# Shaping a minibinder against an actinomycete response regulator

A surface rich in charged and hydrogen-bonding groups is well served by water, and a binder must compensate for the water it displaces. This was the problem posed by a site of helices and loops on a response regulator transcription factor from Actinomycetes. All structures and binding effects described here were computed and would need confirmation by experiment.

Target sequence, possibly a single domain: ATPAGNRARELARLAGQRSPGSTTGGQVELTAREREVARLAAQGLRTRDIAGRLRVSPRTVDTHLAHIYGKLGVSSRVELVRLLSVAP

Starting 92-residue minibinder: MSEEEIIENMIKGIEKMTNDEGKNLEDYIALLKSTFEYIEVFLRRVRRLKKKGKLSKKLEKKVKKALKREIKYINRLIKQIIKKYEEEVKKQ

Here is the predicted structure of the unmutated complex.
């Protein structure tokens, strides 16, 4: 098997895998990157600033935010901040 | 917000997702992982709404279209991951 073939198989496996530390009792879990984005958003950083901090495009940040909102059942940054302020 | 409204908002989010070239390998992998988990949550919410008898035919059609769109987005992310990985190997 070529190194490229082995790596492609490994990437597909990791993409389908859940982090062992991110699942707790049926609660919705954010990925590590999503938690990072959520934390920065809760601090008041705008999308552009978050993108710069994480060295990704603003569109990537918007995608992560959309995923965060959907996972947590909120529709705005205000709701996100409110939700995070009461979470353990 | 109602579960139906949350599902509709998730569908709107899916419809706005576009693939963006120029990302590094780590970013594509992070997006892929995030997208898989998003689909899992999405399907769980849809199943819950269906169990309560509140999944209308109209919303069900939107859900199916959104899932097809998400699968296409995943395929594009995987293609970019493979492309970026092969580029990294060639630099050696």
């Amino acid at each position: 098997a070529t190194p490229a073939g082995n790596r492609a198989r490994e990437l597909a496996r990791l993409a389908g895998q859940r982090s062992p530390g991110s699942t707790t009792g049926g609660q919705v879990e954010l990925t590590a990157r999503e938690r990072e984005v959520a934390r920065l958003a809760a601090q008041g950083l705008r999308t552009r600033d978050i993108a710069g901090r994480l060295r990704v495009s603003p569109r990537t940040v918007d995608t992560h935010l959309a995923h965060i909102y959907g996972k947590l059942g909120v529709s705005s940054r205000v709701e996100l901040v409110r939700l995070l302020s009461v979470a353990p | 917000m109602s579960e139906e409204e949350i599902i509709e908002n998730m569908i709107k989010g899916i419809e706005k997702m576009t693939n963006d070239e120029g990302k590094n390998l780590e970013d594509y992998i992070a997006l892929l992982k995030s997208t898989f988990e998003y689909i899992e949550v999405f399907l769980r919410r849809v199943r819950r709404l269906k169990k309560k008898g509140k999944l209308s035919k109209k919303l069900e059609k939107k859900v199916k279209k959104a899932l097809k769109r998400e699968i296409k987005y995943i395929n594009r992310l995987i293609k970019q991951i493979i492309k970026k990985y092969e580029e990294e190997v060639k630099k050696q």

Each step was made on the running best, initially the starting design. Target residues are labelled as such, and all others belong to the binder.

## Step 1: Valine in place of Ser34, arginine in place of Glu40

In helix 2, Ser34 hydrogen-bonded to target Glu34 and His67, while Glu40 grazed target Arg18. The prediction read as a probable loss in affinity, and the pair was dropped. The variant could not be placed reliably on the target. Losing the serine hydroxyl was a plausible cause, although Arg40 may have contributed.

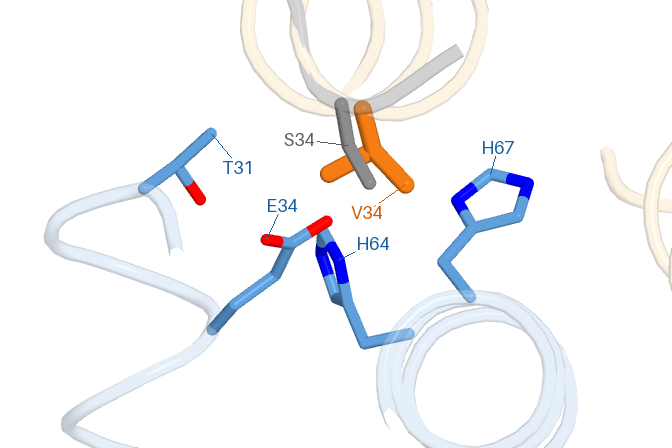
Valine (orange) in place of Ser34 (gray), overlaid on the earlier pose, with target Thr31, Glu34, His64 and His67 (blue). Dashes in these pictures mark polar contacts in a single prediction; the discussion ignores those that don't recur across predictions.

## Step 2: Asparagine in place of Ser34, valine in place of Ile81

Ser34 bridged target Glu34 and His67, whereas Ile81 in helix 3 had no persistent target contact. The change was predicted to hurt binding and was discarded. No dependable complex emerged. Asparagine can form hydrogen bonds but may have been too long here; an effect of Val81 on the fold was also possible.

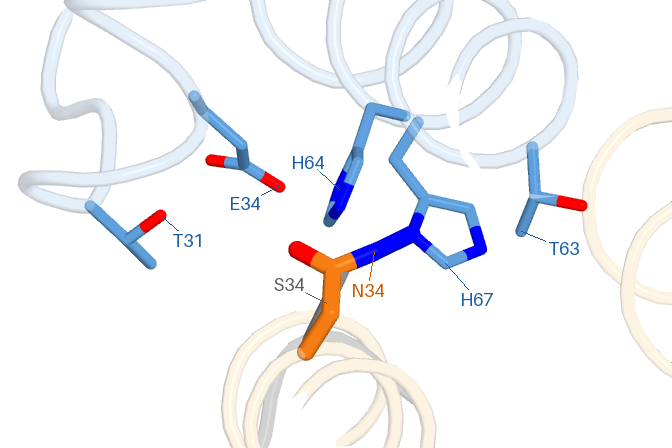
Asparagine in place of Ser34, with target Glu34, His64 and His67.

## Step 3: Asparagine in place of Leu31, serine in place of Glu37

In helix 2, Leu31 rested against target Thr60, Thr63 and His64. Glu37 formed a salt bridge with target Lys71 but lay near the like-charged target Glu34. The expected effect was weaker binding, so the starting design stayed. The binding geometry became uncertain, perhaps because a polar amide could not reproduce leucine's packing.

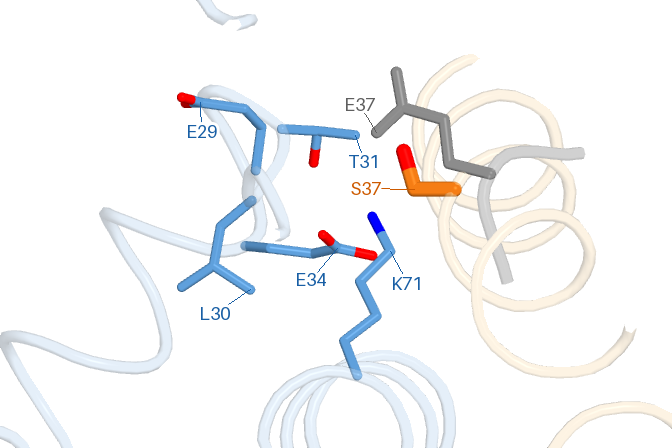
Serine in place of Glu37, overlaid on the earlier pose, with target Thr31, Glu34 and Lys71.

## Step 4: Methionine in place of Tyr38, glutamine in place of Arg45

Further along helix 2, Tyr38 lay against target His67 and Gly70, and Arg45 hydrogen-bonded to the backbone of target Gly70 and Lys71. Should the binder carry both replacements, its affinity was predicted to fall, and neither was kept. Without a reliable complex, the loss could not be traced to either the ring or the hydrogen bonds.

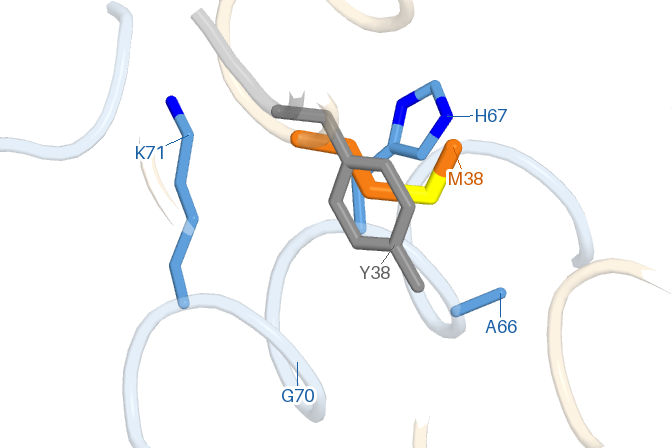
Methionine in place of Tyr38, overlaid on the earlier pose, with target His67, Gly70 and Lys71.

## Step 5: Serine in place of Thr35, glutamine in place of Tyr38

Thr35 in helix 2 brushed target His67, which Tyr38 also contacted. By the model's reckoning, the variant was a weaker binder than the running best, and it was set aside. Its position on the target was unresolved. A flexible glutamine may have supported the histidine poorly, though the replacements were not separated.

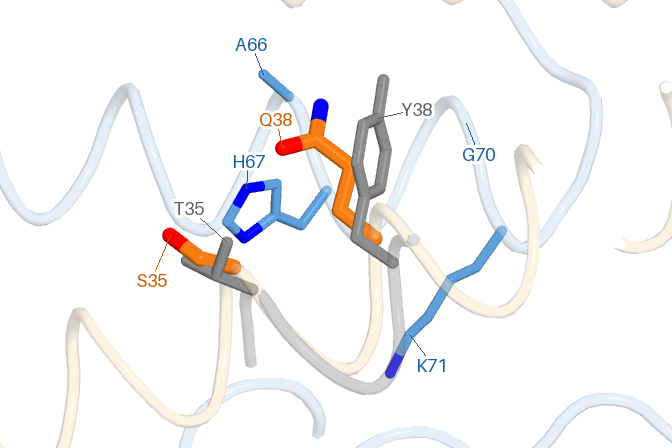
Glutamine in place of Tyr38 and serine in place of Thr35, overlaid on the earlier pose, with target His67 and Gly70.

## Step 6: Leucine in place of Lys23, tyrosine in place of Leu32

The loop residue Lys23 leaned on target Thr60, while Leu32 in helix 2 made no lasting target contact. The variant was computed to engage the target far more strongly and became the running best. Leu23 only skimmed target Ser57 and Thr60, and Tyr32 found no steady partner. Packing was also lost between Met17 and target His67, and between Glu37 and target Thr31. These contacts did not explain the gain.

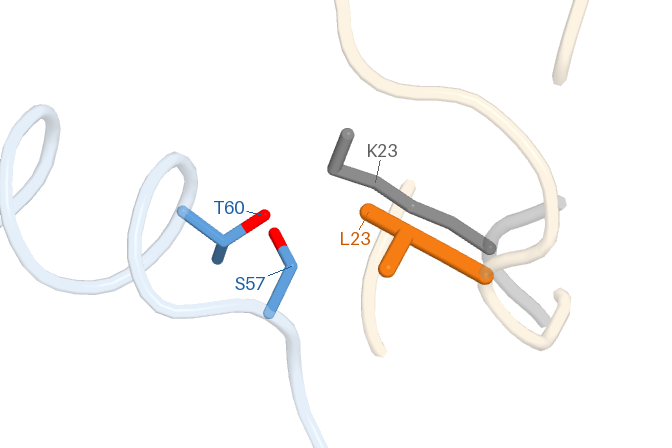
Leucine in place of Lys23, with target Ser57 and Thr60.

## Step 7: Serine in place of Leu31, valine in place of Arg45

Leu31 covered target Thr60, Thr63 and His64, and Arg45 held the backbone of target Gly70 and Lys71. The prediction pointed to a large loss in affinity, and the pair was rejected. No trustworthy arrangement was found. As in step 3, lost leucine packing was a reasonable suspect, but it was not isolated.

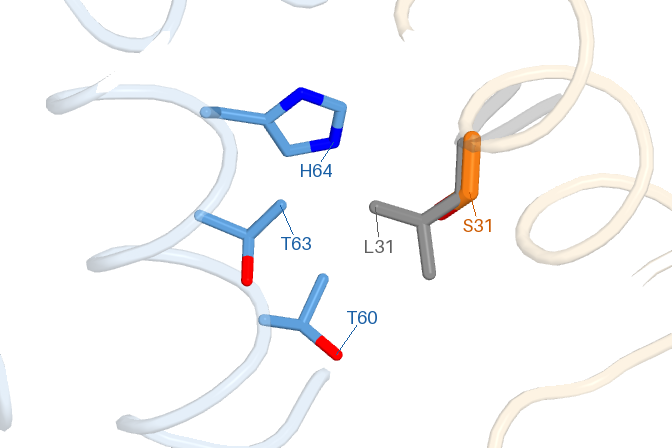
Serine in place of Leu31, overlaid on the earlier pose, with target Thr60, Thr63 and His64.

## Step 8: Glutamate in place of Lys33, serine in place of Glu37, phenylalanine in place of Tyr38

On helix 2, Lys33 touched target Thr31, Glu37 sat near target Glu34 and Lys71, and Tyr38 met target His67 and Gly70. The change helped predicted binding, and all three were carried forward. Glu33 scarcely reached target Thr31, Ser37 hydrogen-bonded to target Lys71, and Phe38 stayed against target His67. Ser34 gained a hydrogen bond to target His64. Relief of repulsion from target Glu34 may have contributed. Ser37's acceptance here also made Asn31 the likelier liability in step 3.

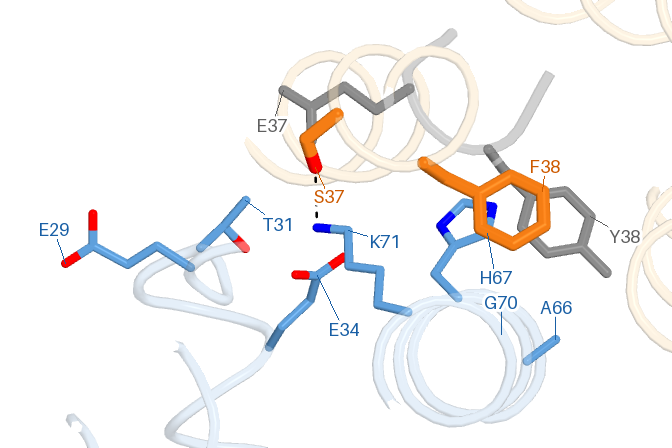
Phenylalanine in place of Tyr38 and serine in place of Glu37, with target Glu34, His67 and Lys71.

## Step 9: Tyrosine in place of Glu26, histidine in place of Leu31

Glu26 in helix 2 had no stable target contact in this design, and Leu31 still lay on target Thr60, Thr63 and His64. The expected effect was much weaker binding, so neither was retained. Tyr26 met target Arg33, while His31 hydrogen-bonded to target Thr60 and contacted both threonines but not target His64. The added contacts apparently could not replace leucine's nonpolar fit.

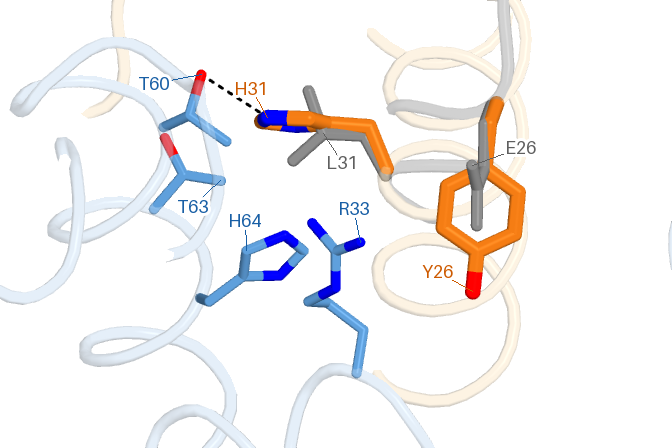
Histidine in place of Leu31 and tyrosine in place of Glu26, with the earlier binder overlaid on the new pose, beside target Arg33, Thr60, Thr63 and His64.

## Step 10: Threonine in place of Ile6, serine in place of Arg48

Ile6 in helix 1 rested on target Gly73, and Arg48 in helix 2 had no regular target partner. With both replacements, affinity was predicted to hold steady, and the running best was unchanged. Thr6 lightly touched target Gly70 and Gly73, and Ser48 made no lasting contact. Close packing at position 6 therefore seemed to matter little.

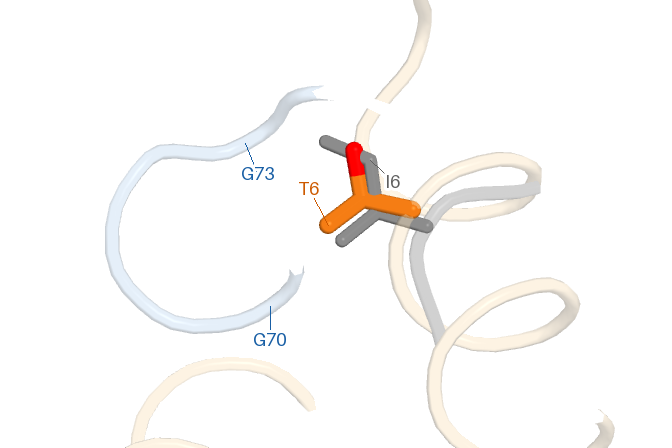
Threonine in place of Ile6, with target Gly70 and Gly73.

## Step 11: Lysine in place of Glu3, glutamate in place of Thr18, leucine in place of Arg45

Glu3 in helix 1 lacked a steady target contact, the loop residue Thr18 hydrogen-bonded to target Arg59, and Arg45 bonded to the target backbone. The model rated the variant about as good a binder as the running best, and it was not adopted. Glu18 formed a salt bridge with target Arg59, Lys3 and Leu45 had no persistent partners, and Ser34 lost its bond to target His64. Either the salt bridge offset the losses, or those hydrogen bonds were worth little.

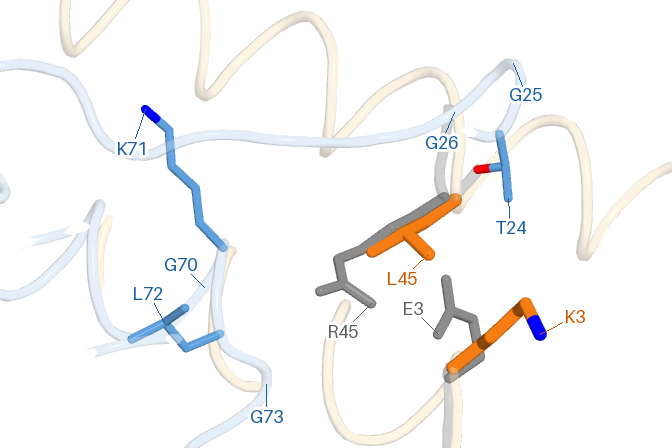
Leucine in place of Arg45 and lysine in place of Glu3, with target Gly70, Lys71 and Gly73.

## Step 12: Aspartate in place of Met10, threonine in place of Ser34, leucine in place of Arg45

Met10 in helix 1 lay over target Gly70, Ser34 hydrogen-bonded to target Glu34, His64 and His67, and Arg45 reached the target backbone. The modelled variant engaged the target far less strongly and was discarded. It had no well-defined placement. Since Leu45 had been tolerated in step 11, crowding by threonine's methyl group or burial of aspartate's charge seemed likelier causes.

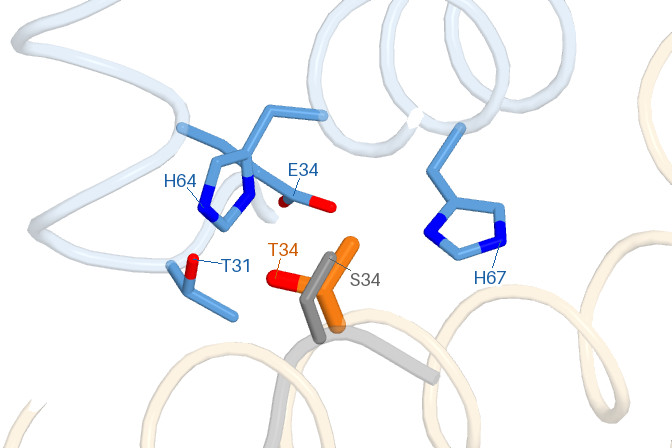
Threonine in place of Ser34, with target Glu34, His64 and His67.

## Step 13: Glutamine in place of Asp20, aspartate in place of Leu31

The loop residue Asp20 hydrogen-bonded to target Ser57 and Thr60 and formed a salt bridge with target Arg59. Leu31 spanned target Thr60, Thr63 and His64. The prediction indicated a large loss in affinity, and both were dropped. Gln20 hydrogen-bonded to target Thr60 and Thr63, while Asp31 only grazed target Thr63, His64 and His67. Losing either the salt bridge or the nonpolar packing could have been responsible.

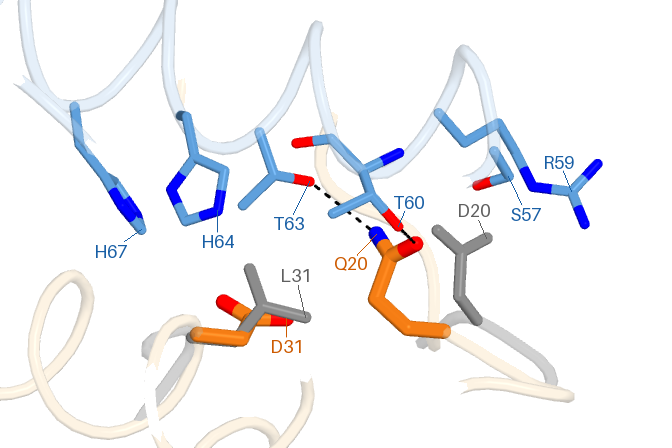
Glutamine in place of Asp20 and aspartate in place of Leu31, with the earlier binder overlaid on the new pose, beside target Arg59, Thr60, Thr63 and His64.

## Step 14: Lysine in place of Thr18, aspartate in place of Ser34

Thr18 hydrogen-bonded to target Arg59, and Ser34 to target Glu34, His64 and His67. The change hurt predicted binding severely and was rejected. Asp34 kept both histidine bonds but put a negative charge beside target Glu34, while Lys18 hardly reached target Arg59 and Thr63. Glu70 gained a hydrogen bond to target His67, and Arg45 lost one to target Gly70. Charge repulsion, possibly at both replaced positions, offered a plausible explanation.

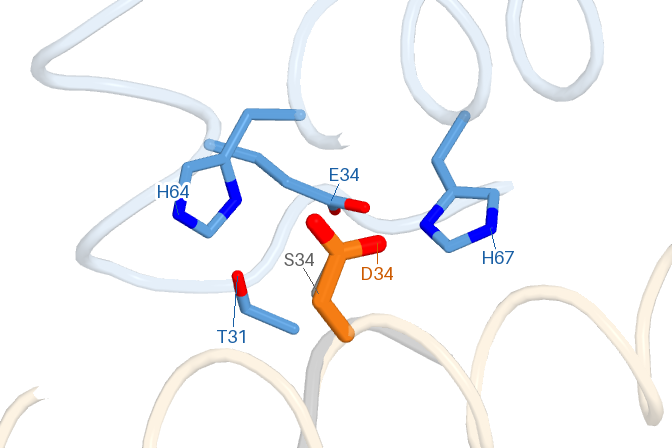
Aspartate in place of Ser34, with the earlier binder overlaid on the new pose, beside target Glu34, His64 and His67.

## Step 15: Tyrosine in place of Met17, asparagine in place of Phe38

In the running best, the loop residue Met17 and the helical Phe38 both contacted target His67. The expected effect was stronger binding, and both replacements were carried forward. Tyr17 lay against target Thr63 and His67 and hydrogen-bonded to the latter, which Asn38 also touched. Thr18 and Leu23 gained packing against target Arg59 and Val56, respectively, while Asp20 lost its bond to target Ser57 and its packing against target Arg59. Tyrosine's ring and hydroxyl may have suited the histidine, though credit could not be divided.

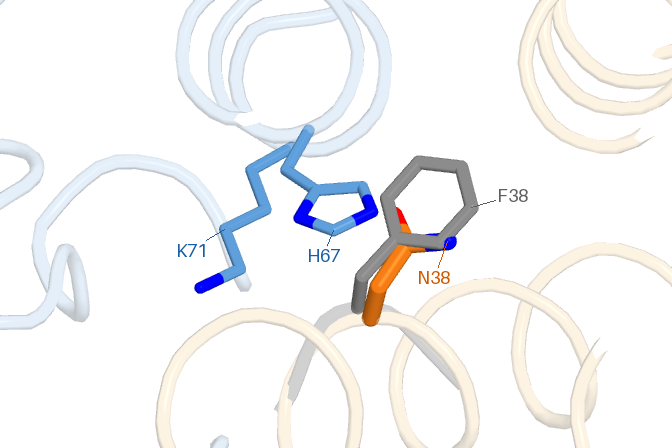
Asparagine in place of Phe38, with the earlier binder overlaid on the new pose, beside target His67 and Lys71.

## Step 16: Glutamine in place of Met10, lysine in place of Glu33, tyrosine in place of Asn38

Met10 rested on target Gly70, Glu33 brushed target Thr31, and Asn38 contacted target His67. Should the binder carry all three, its affinity was predicted to fall, so none was kept. Gln10 and Lys33 preserved the earlier contacts, and Tyr38 reached target His67, Gly70 and Lys71. The contacts gave no clear reason for the loss.

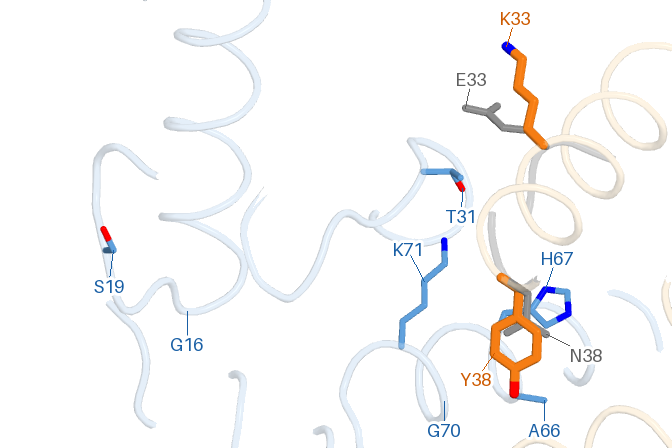
Tyrosine in place of Asn38 and lysine in place of Glu33, with target Thr31, His67, Gly70 and Lys71.

## The final design and what the predictions favored

The best design came from step 15 and carried Tyr17, Leu23, Tyr32, Glu33, Ser37 and Asn38. Its interface was modelled with confidence, and its predicted binding was far stronger than that of the starting design.

Final sequence: MSEEEIIENMIKGIEKYTNDEGLNLEDYIALYESTFSNIEVFLRRVRRLKKKGKLSKKLEKKVKKALKREIKYINRLIKQIIKKYEEEVKKQ

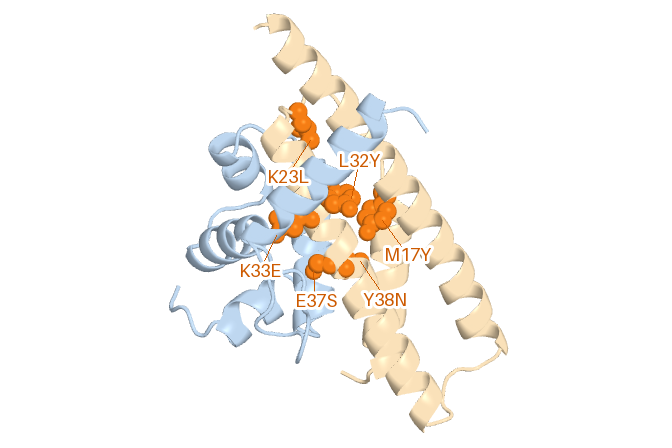
The final complex, with the target pale blue, the binder pale orange and side chains that differ from the start as orange spheres.

The predictions favored an interface centred on helix 2, with nonpolar Leu31 against target Thr60, Thr63 and His64, and the small Ser34 hydrogen-bonding to target Glu34, His64 and His67. Every variant with a polar or charged residue at 31, or a larger or acidic one at 34, fared worse, although each also carried other replacements.

Around this centre, the favored designs combined a neutral serine at 37 facing target Lys71 with Tyr17 and Asn38 around target His67; an aromatic ring at 38 was not required in that setting. Asp20 hydrogen-bonded to target Thr60, Glu26 and Asp27 paired with target Arg33, and Met10 covered target Gly70. Leu23 and Tyr32 were best kept together, given their large but unexplained predicted gain, whereas positions 6 and 45 appeared more tolerant. Overall, the predictions favored keeping negative charge away from target Glu34 and preserving the fit at 31 and 34 over simply adding contacts.